Designing a minibinder for immunity protein 26

The target is immunity protein 26, a bacterial protein, or possibly one domain of it. Its site combines an exposed strand with nearby loops and short helical stretches.

Target sequence: MARKKQKWQVGDYFGIPIEDDFLAVGQILGKYDWIGVACLITKMKISSKNLPLYEDIKIDKNDIISAMFITEESLDKGFWPIIQQGIVNKSILKQYFPNIDLIEQGNIIGINTEGSAIIDDFIKAYFSLAPWDDWHDPEYLDKLLISPDKKPENLIYKNK

Starting binder, 64 residues: MRERAQETKDKLVEIVRAQPNRTLLSAELRDEPRGLNVVIDGVVEEDENGKKVKKPYEINHRFA

Structure prediction before any mutation:
């Protein structure tokens, strides 16, 4: 295990385990040394039992719940399996990461990079498998959402 | 994990210091409930309507 790494590249779709044999779909939009991996995170679910997929994945804009920089470990270790190769165009990247040109020039002020294990917890909470507010800052996961309207109605709360 | 976080902190500080009009106020490894966070705080000077304006900035890189 320590000698093997999952290979991945910009454009790849990956799965984040939810429960049992279901994965939430994400996509790698870019890789930036020391900053992290620019990712889209969606609420689109697939069954790992239906892999490999014969149909091309197409992310519905309405399924996108987060766009953020994430550390590489879950991709490297295969905790987030690569599902399918995909293509990223610059308009999609700039739409979800509007400061990406500055970041490419080394202007990194204001960047937040999340640990990949935190994203596992985010997905579980999003799908009502763990409390949404079980964080030092009870609004921590709210800040990971791409917009407030992506917050589901059926969340579990520890402090309600 | 702490060694990797320290290396990341040092590299991010390097990148920030290479940019003009940046003041680095602090760079630290902060222990948080779910892991280590590299936190960099500073001030950036921006040009607004012919005036130089100082604004705070923060960089966060969480290992979890």
């Amino acid at each position: 295990m320590a000698r093997k790494k999952q290979k991945w590249q910009v454009g790849d779709y990956f799965g984040i385990p939810i429960e049992d044999d279901f994965l939430a779909v994400g996509q790698i939009l870019g890789k930036y040394d020391w900053i992290g991996v620019a990712c889209l995170i969606t609420k689109m679910k697939i069954s790992s039992k239906n892999l490999p997929l014969y149909e091309d994945i197409k992310i519905d804009k309405n399924d996108i719940i987060s766009a953020m920089f994430i550390t590489e470990e879950s991709l490297d270790k295969g905790f987030w399996p690569i599902i399918q190769q995909g293509i990223v165009n610059k308009s999609i990247l700039k739409q979800y990461f509007p400061n990406i040109d500055l970041i490419e020039q080394g202007n990194i002020i204001g960047i937040n990079t999340e640990g990949s294990a935190i994203i596992d917890d985010f997905i579980k909470a999003y799908f009502s498998l763990a409390p949404w507010d079980d964080w030092h800052d009870p609004e921590y996961l709210d800040k990971l959402l791409i917009s407030p309207d992506k917050k589901p109605e059926n969340l579990i709360y520890k402090n309600k | 994990m702490r060694e990797r976080a320290q290396e990341t902190k040092d590299k991010l500080v390097e990148i920030v210091r290479a940019q003009p009009n940046r003041t680095l106020l602090s760079a630290e490894l902060r222990d948080e409930p779910r892991g280590l966070n590299v936190v960099i705080d500073g001030v950036v000077e921006e040009d607004e309507n012919g005036k130089k304006v100082k604004k705070p900035y923060e960089i966060n890189h969480r290992f979890a």

All structures and binding outcomes here come from computation, and none has been measured.

The binder's helix rests on the target's Trp34 and Ile108, and its third strand pairs with the target's backbone between Gly110 and Gly115. Each trial makes replacements in the parent, the best binder so far.

Can we put isoleucine in place of Arg4 and asparagine in place of Thr8 without losing predicted binding? In the helix, Arg4 has no lasting target contact and Thr8 just grazes the target's Trp34. No, binding likely drops, so the parent stays. Asn8 hydrogen-bonds to that tryptophan's backbone and Ile4 finds no steady partner, which leaves the loss unexplained.

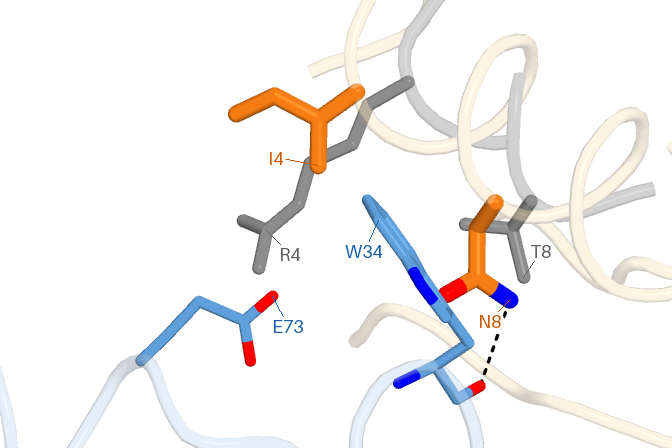
Asparagine in place of Thr8 and isoleucine in place of Arg4 near the target's Trp34 and Glu73, with old side chains gray, new ones orange and target residues blue. In every panel, a dashed line is a polar contact in that particular model; the text goes by what most predictions agree on, which may be fewer bonds.

Do methionine in place of Lys11 and glutamate in place of Arg34 make the binder less effective? Helical Lys11 lies against the target's Trp34, while Arg34, in a loop, forms a salt bridge with the target's Asp121 and touches Asp134 and Trp135. Yes, it is predicted to be less effective, and is dropped. No reliable pose emerges; glutamate may be repelled by those aspartates.

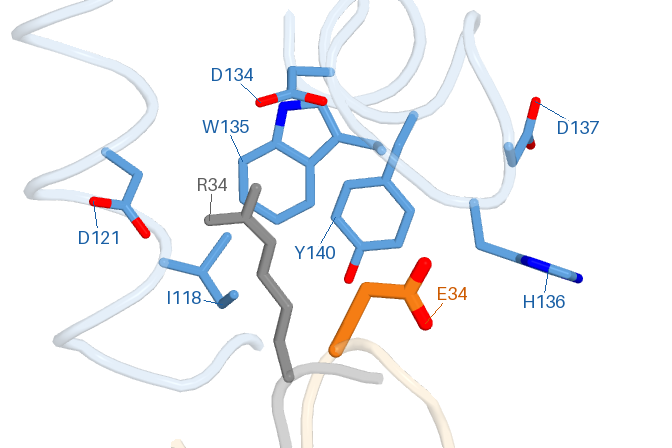
Glutamate in place of Arg34, with the target's Asp121, Asp134 and Trp135.

With lysine in place of Gln19 and threonine in place of Arg62, is binding tighter or looser? Gln19, just past the helix, touches the target's Gly106. Arg62 pairs with the target's strand, forms a salt bridge with Glu114 and hydrogen-bonds to Tyr140. Much looser, by prediction, so the parent stays. With no dependable pose, neither replacement can be singled out.

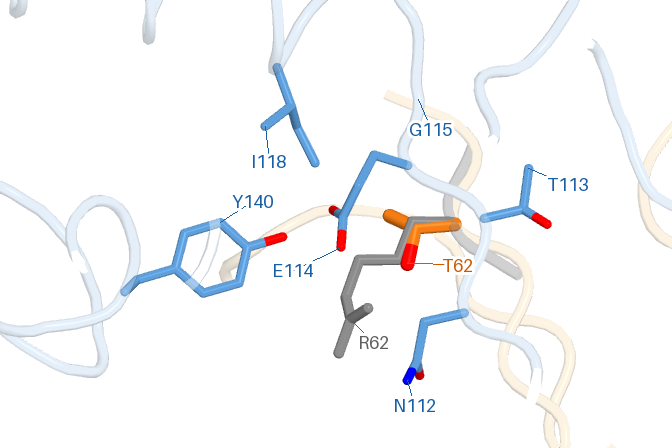
Threonine in place of Arg62, with the target's Glu114 and Tyr140.

Is it safe to put glutamine in place of Tyr57 and arginine in place of Ala64? Third-strand Tyr57 rests on the target's Ile109, and terminal Ala64 on its Ile118. Yes, predicted binding improves, and this becomes the parent. Gln57 touches the target's Ile109 and Gly110. Arg64 makes backbone hydrogen bonds with the target's Ser116 and Ala117 and a salt bridge with Asp121, perhaps securing the strand's end.

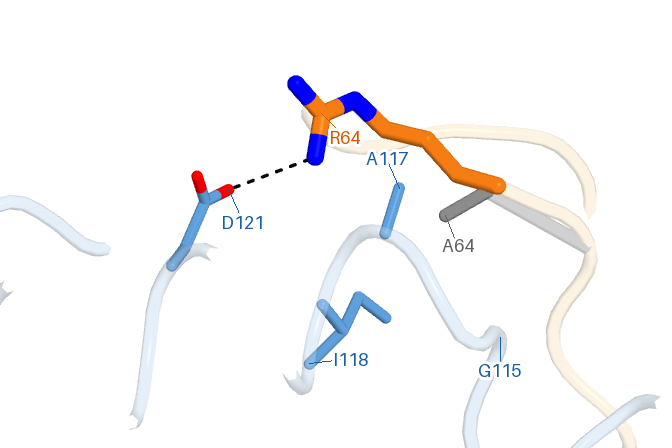
Arginine in place of Ala64, with the target's Ala117, Ile118 and Asp121.

Do arginine in place of Gln57 and phenylalanine in place of Ile59 weaken the binder? Gln57 touches the target's Ile109 and Gly110, and Ile59, along the same strand, its Ile108 and Ile109. Yes, greatly, in the prediction, and both are discarded. Arg57 keeps the same partners, but Phe59 trades the target's Ile109 for Ile111, and the binder's His61 loses the target's Ile35. The ring may be too bulky here.

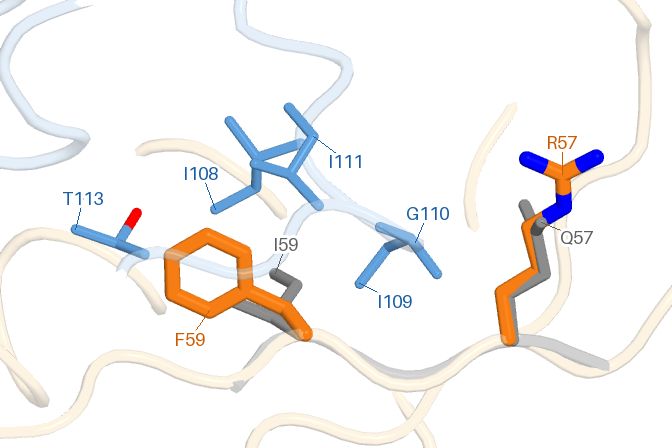
Phenylalanine in place of Ile59 and arginine in place of Gln57, with the target's Ile108, Ile109 and Ile111.

Which way does binding move with lysine in place of Ile15 and phenylalanine in place of Ile59? Both isoleucines touch the target's Ile108, with helical Ile15 also on Gly106 and Ile59 on Ile109. It is predicted to be far looser, so the parent stays. The pose is uncertain, but a charge and a large ring could both disturb this greasy patch.

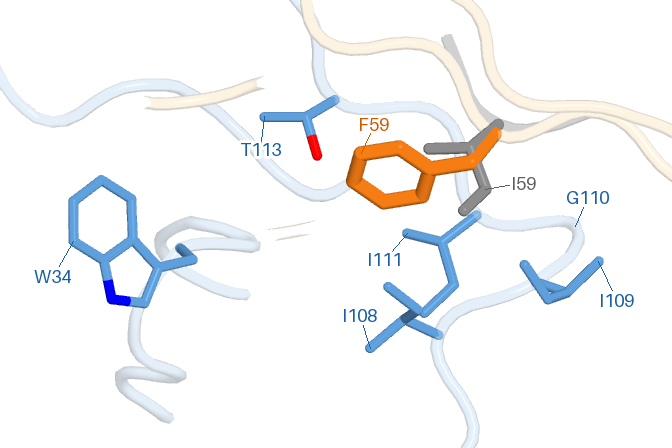
Phenylalanine in place of Ile59, with the target's Ile108 and Ile109.

Can we afford phenylalanine in place of Gly42 and isoleucine in place of His61? Gly42, in the second strand, scarcely reaches the target's Ile109. Third-strand His61 hydrogen-bonds to the backbone of the target's Trp34 and touches Ile35 and Thr113. Yes, binding is expected to improve, and both carry forward. Phe42 covers the target's Ile108 and Ile109, plausibly filling space that glycine leaves empty, while Ile61 keeps Thr113. The binder's Gln19 and Arg4 also gain polar contacts, so credit cannot be divided.

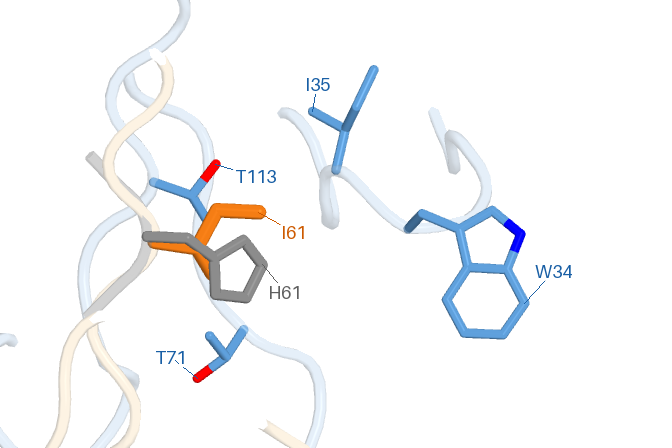
Isoleucine in place of His61, with the target's Trp34, Ile35 and Thr113.

Do leucine in place of Arg34 and serine in place of Arg62 make the binder less effective? Arg34 now leans on the target's Trp135, and Arg62 retains its strand pairing and salt bridge with the target's Glu114. No, it is predicted to be about equally effective, and the parent stays. Leu34 nestles among the target's Ile118, Trp135, His136 and Tyr140, and Ser62 keeps the backbone pairing. Either the salt bridge matters little or the new packing offsets its loss.

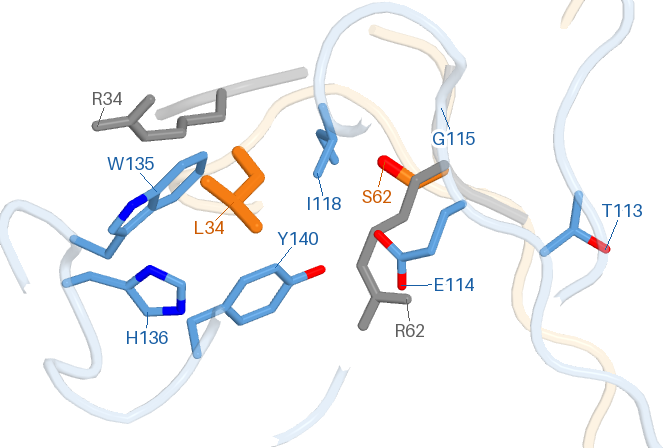
Serine in place of Arg62 and leucine in place of Arg34, with the target's Glu114, Trp135 and Tyr140.

Does the binder hold more tightly or more loosely with aspartate in place of Arg4 and phenylalanine in place of Ile59? Arg4 now forms a salt bridge with the target's Glu73, and Ile59 touches its Ile108. Far more loosely, by prediction, so neither is kept. No credible pose results. Charge reversal may contribute, but Phe59 has now accompanied large losses with different partners, which makes it the main suspect.

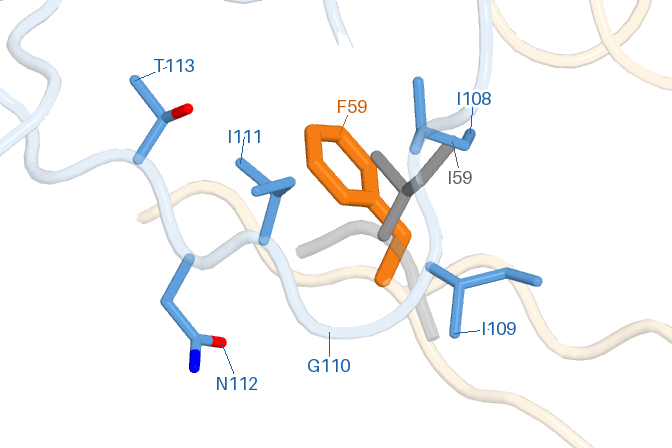
Phenylalanine in place of Ile59, with the target's Ile108 through Thr113.

Can aspartate go in place of Arg34, and threonine in place of Arg62, at no cost? The arginines contact the target's Trp135 and Glu114, respectively. No, predicted binding falls sharply, and the parent stays. The pose is unresolved, though an acid at binder position 34 may again clash with the target's nearby negative charges.

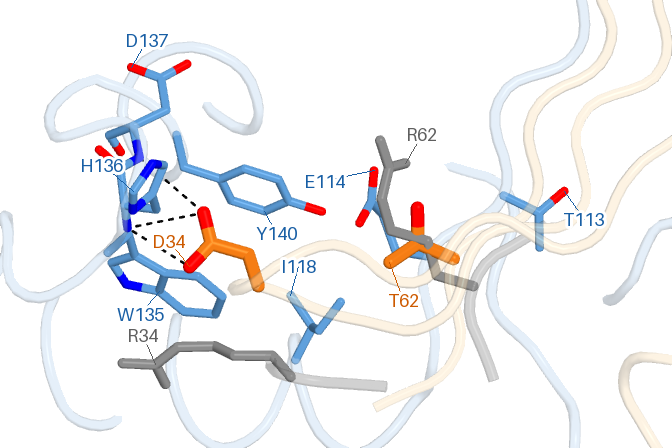
Threonine in place of Arg62 and aspartate in place of Arg34, with the target's Glu114, Trp135 and Asp137.

Do lysine in place of Gln19 and aspartate in place of Arg34 impair binding? Gln19 now hydrogen-bonds to the backbone of the target's Gly106 and Ile108, and Arg34 rests on its Trp135. Yes, severely, in the prediction, and both are dropped. There is no trustworthy pose. Glutamine's amide can both donate and accept hydrogen bonds, which lysine cannot, but the aspartate could equally be responsible.

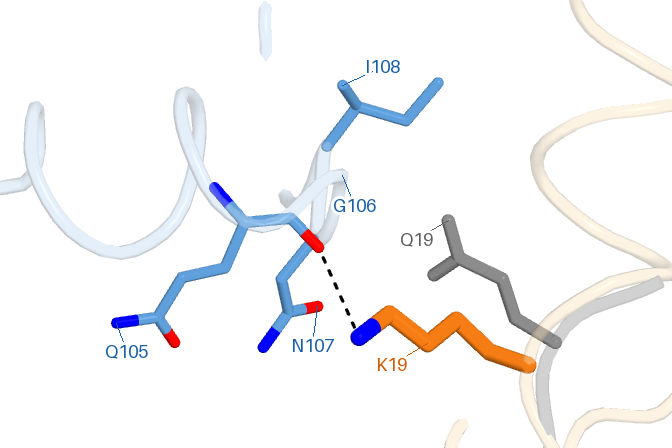
Lysine in place of Gln19, with the target's Gly106, Asn107 and Ile108.

Is binding tighter or looser with glutamate in place of Ile15 and serine in place of Asn60? Ile15 touches the target's Ile108, and Asn60 pairs through its backbone with the target's Ile111 and Thr113. It is computed to be looser, so the parent stays. Ser60 preserves the pairing and Glu15 still reaches the target's Ile108, but the binder's Val16, Arg22 and Ile59 all lose that residue. A charge probably unsettles the hydrophobic cluster.

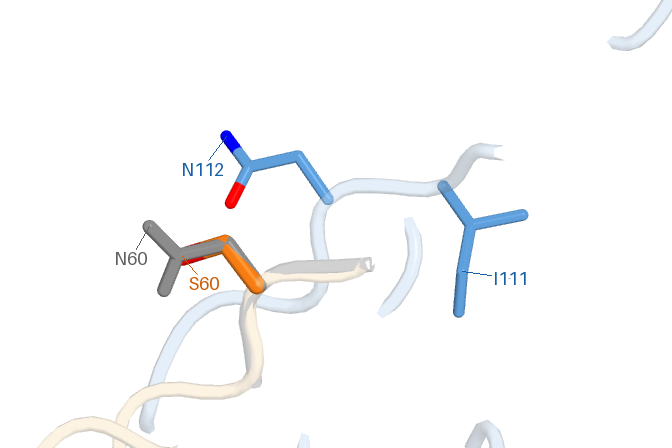
Serine in place of Asn60, with the target's Ile111 and Asn112.

Is it safe to put lysine in place of Arg4 and leucine in place of Ile61? Arg4 pairs with the target's Glu73, and Ile61 sits on its Thr113. No, predicted binding drops steeply, and neither is kept. Lys4 loses the salt bridge, while Leu61 touches the target's Ile35 and Thr113. Leucine favors strands less than isoleucine does, but the contacts hardly explain so large a loss.

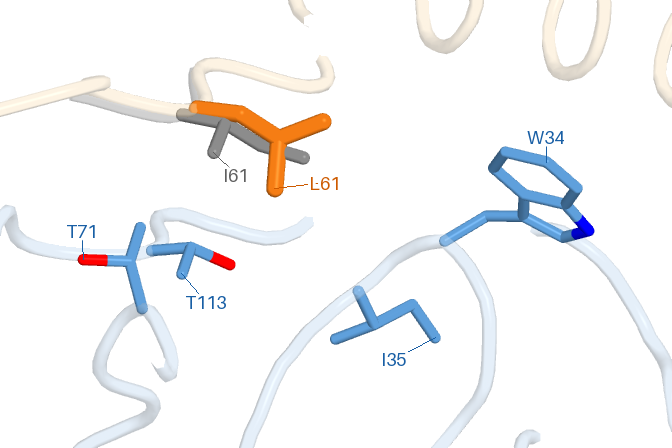
Leucine in place of Ile61, with the target's Ile35 and Thr113.

Do threonine in place of Ile59 and lysine in place of Arg62 leave the binder less effective? Ile59 touches the target's Ile108, and Arg62 pairs with its strand and Glu114. Yes, much less, by prediction, so the parent stays. Lys62 keeps those contacts, and Thr59 adds hydrogen bonds to the backbone of the target's Ile109 and Ile111, but the binder's Leu12 slips off the target's Trp34. The added bonds may not repay burying a polar group among isoleucines.

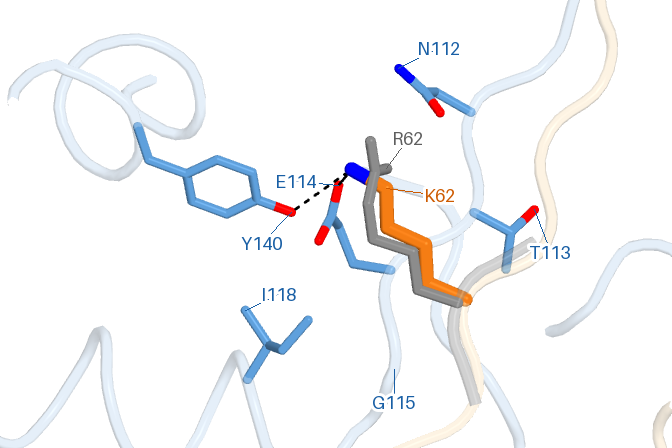
Lysine in place of Arg62, with the target's Glu114 and Tyr140.

Which way does binding go with threonine in place of Arg62 and asparagine in place of Arg64? Both pair with the target's backbone, and they form salt bridges with its Glu114 and Asp121, respectively. It is predicted to tighten, making this the parent. The salt bridges vanish, but Thr62 keeps the strand pairing. Asn64 fits against the target's Gly115, Ala117 and Ile118 and hydrogen-bonds to Ala117's backbone. Compact side chains may seat this end better, and the earlier losses with Thr62 probably owe more to its companion replacements.

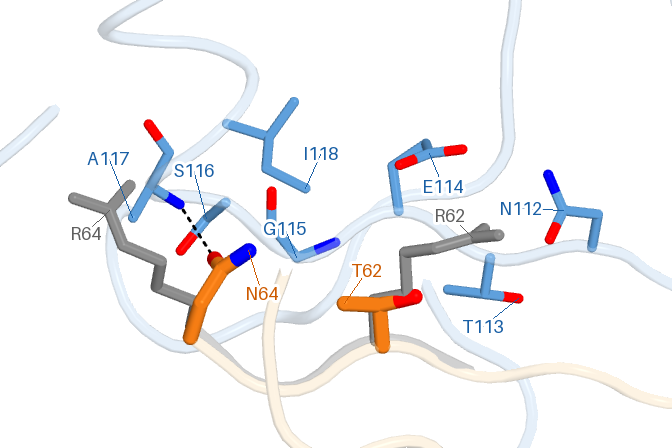
Asparagine in place of Arg64 and threonine in place of Arg62, with the target's Glu114, Ala117 and Ile118.

Can we put aspartate in place of Arg34 and arginine in place of Pro56 without losing binding? Arg34 now rests on the target's Tyr140, and third-strand Pro56 has no lasting target contact. No, a large drop is predicted, and the parent stays. As with every acid tried at binder position 34, no convincing pose emerges, although losing proline could also matter.

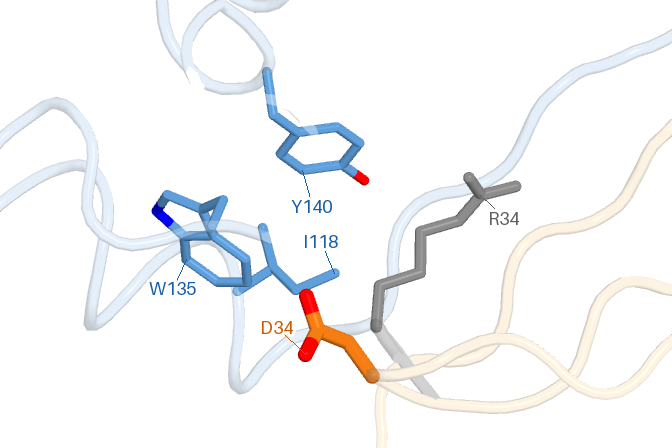
Aspartate in place of Arg34, laid onto the parent's pose, with the target's Ile118, Trp135 and Tyr140.

Do aspartate in place of Arg4 and arginine in place of Asn64 weaken the binder? Arg4 now only brushes the target's Glu73, and Asn64 lies against its Gly115, Ala117 and Ile118. Yes, the prediction is weaker, and both are discarded. Asp4 has no steady partner. Arg64 regains the salt bridge with the target's Asp121, but the binder's Phe63 loses the target's Thr71. Either replacement could be the cause.

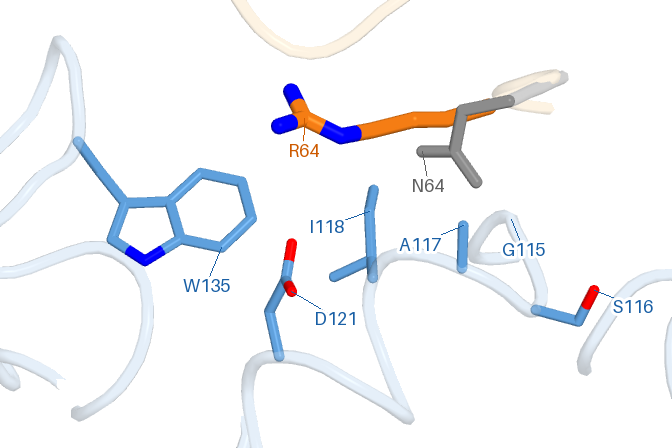
Arginine in place of Asn64, with the target's Ala117, Asp121 and Trp135.

The best design overall carries Phe42, Gln57, Ile61, Thr62 and Asn64. It is predicted to bind far better than the starting binder, with a confidently modelled interface.

Final sequence: MRERAQETKDKLVEIVRAQPNRTLLSAELRDEPRGLNVVIDFVVEEDENGKKVKKPQEINITFN

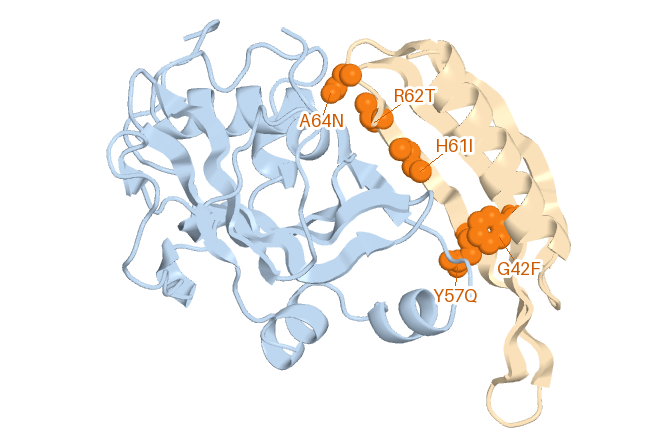
The final complex, with the target pale blue, the binder pale orange and side chains that differ from the start as orange spheres.

The predictions favor a binder that pairs its backbone with the target's strand from Ile111 to Gly115 and surrounds the target's Ile108 with hydrophobic side chains: Ile15, Val16, Phe42 and Ile59. The binder's helix covers the target's Trp34, and Gln19 offers an amide to the backbone around Ile108. Along the binder's strand, the favored combination is glutamine at 57, isoleucine at 61, threonine at 62 and asparagine at 64, with no need for salt bridges at that end. Binder position 34 accepts arginine or, alongside Ser62, leucine.

Because replacements come in pairs, the cautions are inferences. The predictions most consistently disfavor an acid at binder position 34 and phenylalanine at 59. More tentatively, they argue against a charge at 15, lysine at 19, threonine at 59, leucine at 61 and giving up Arg4.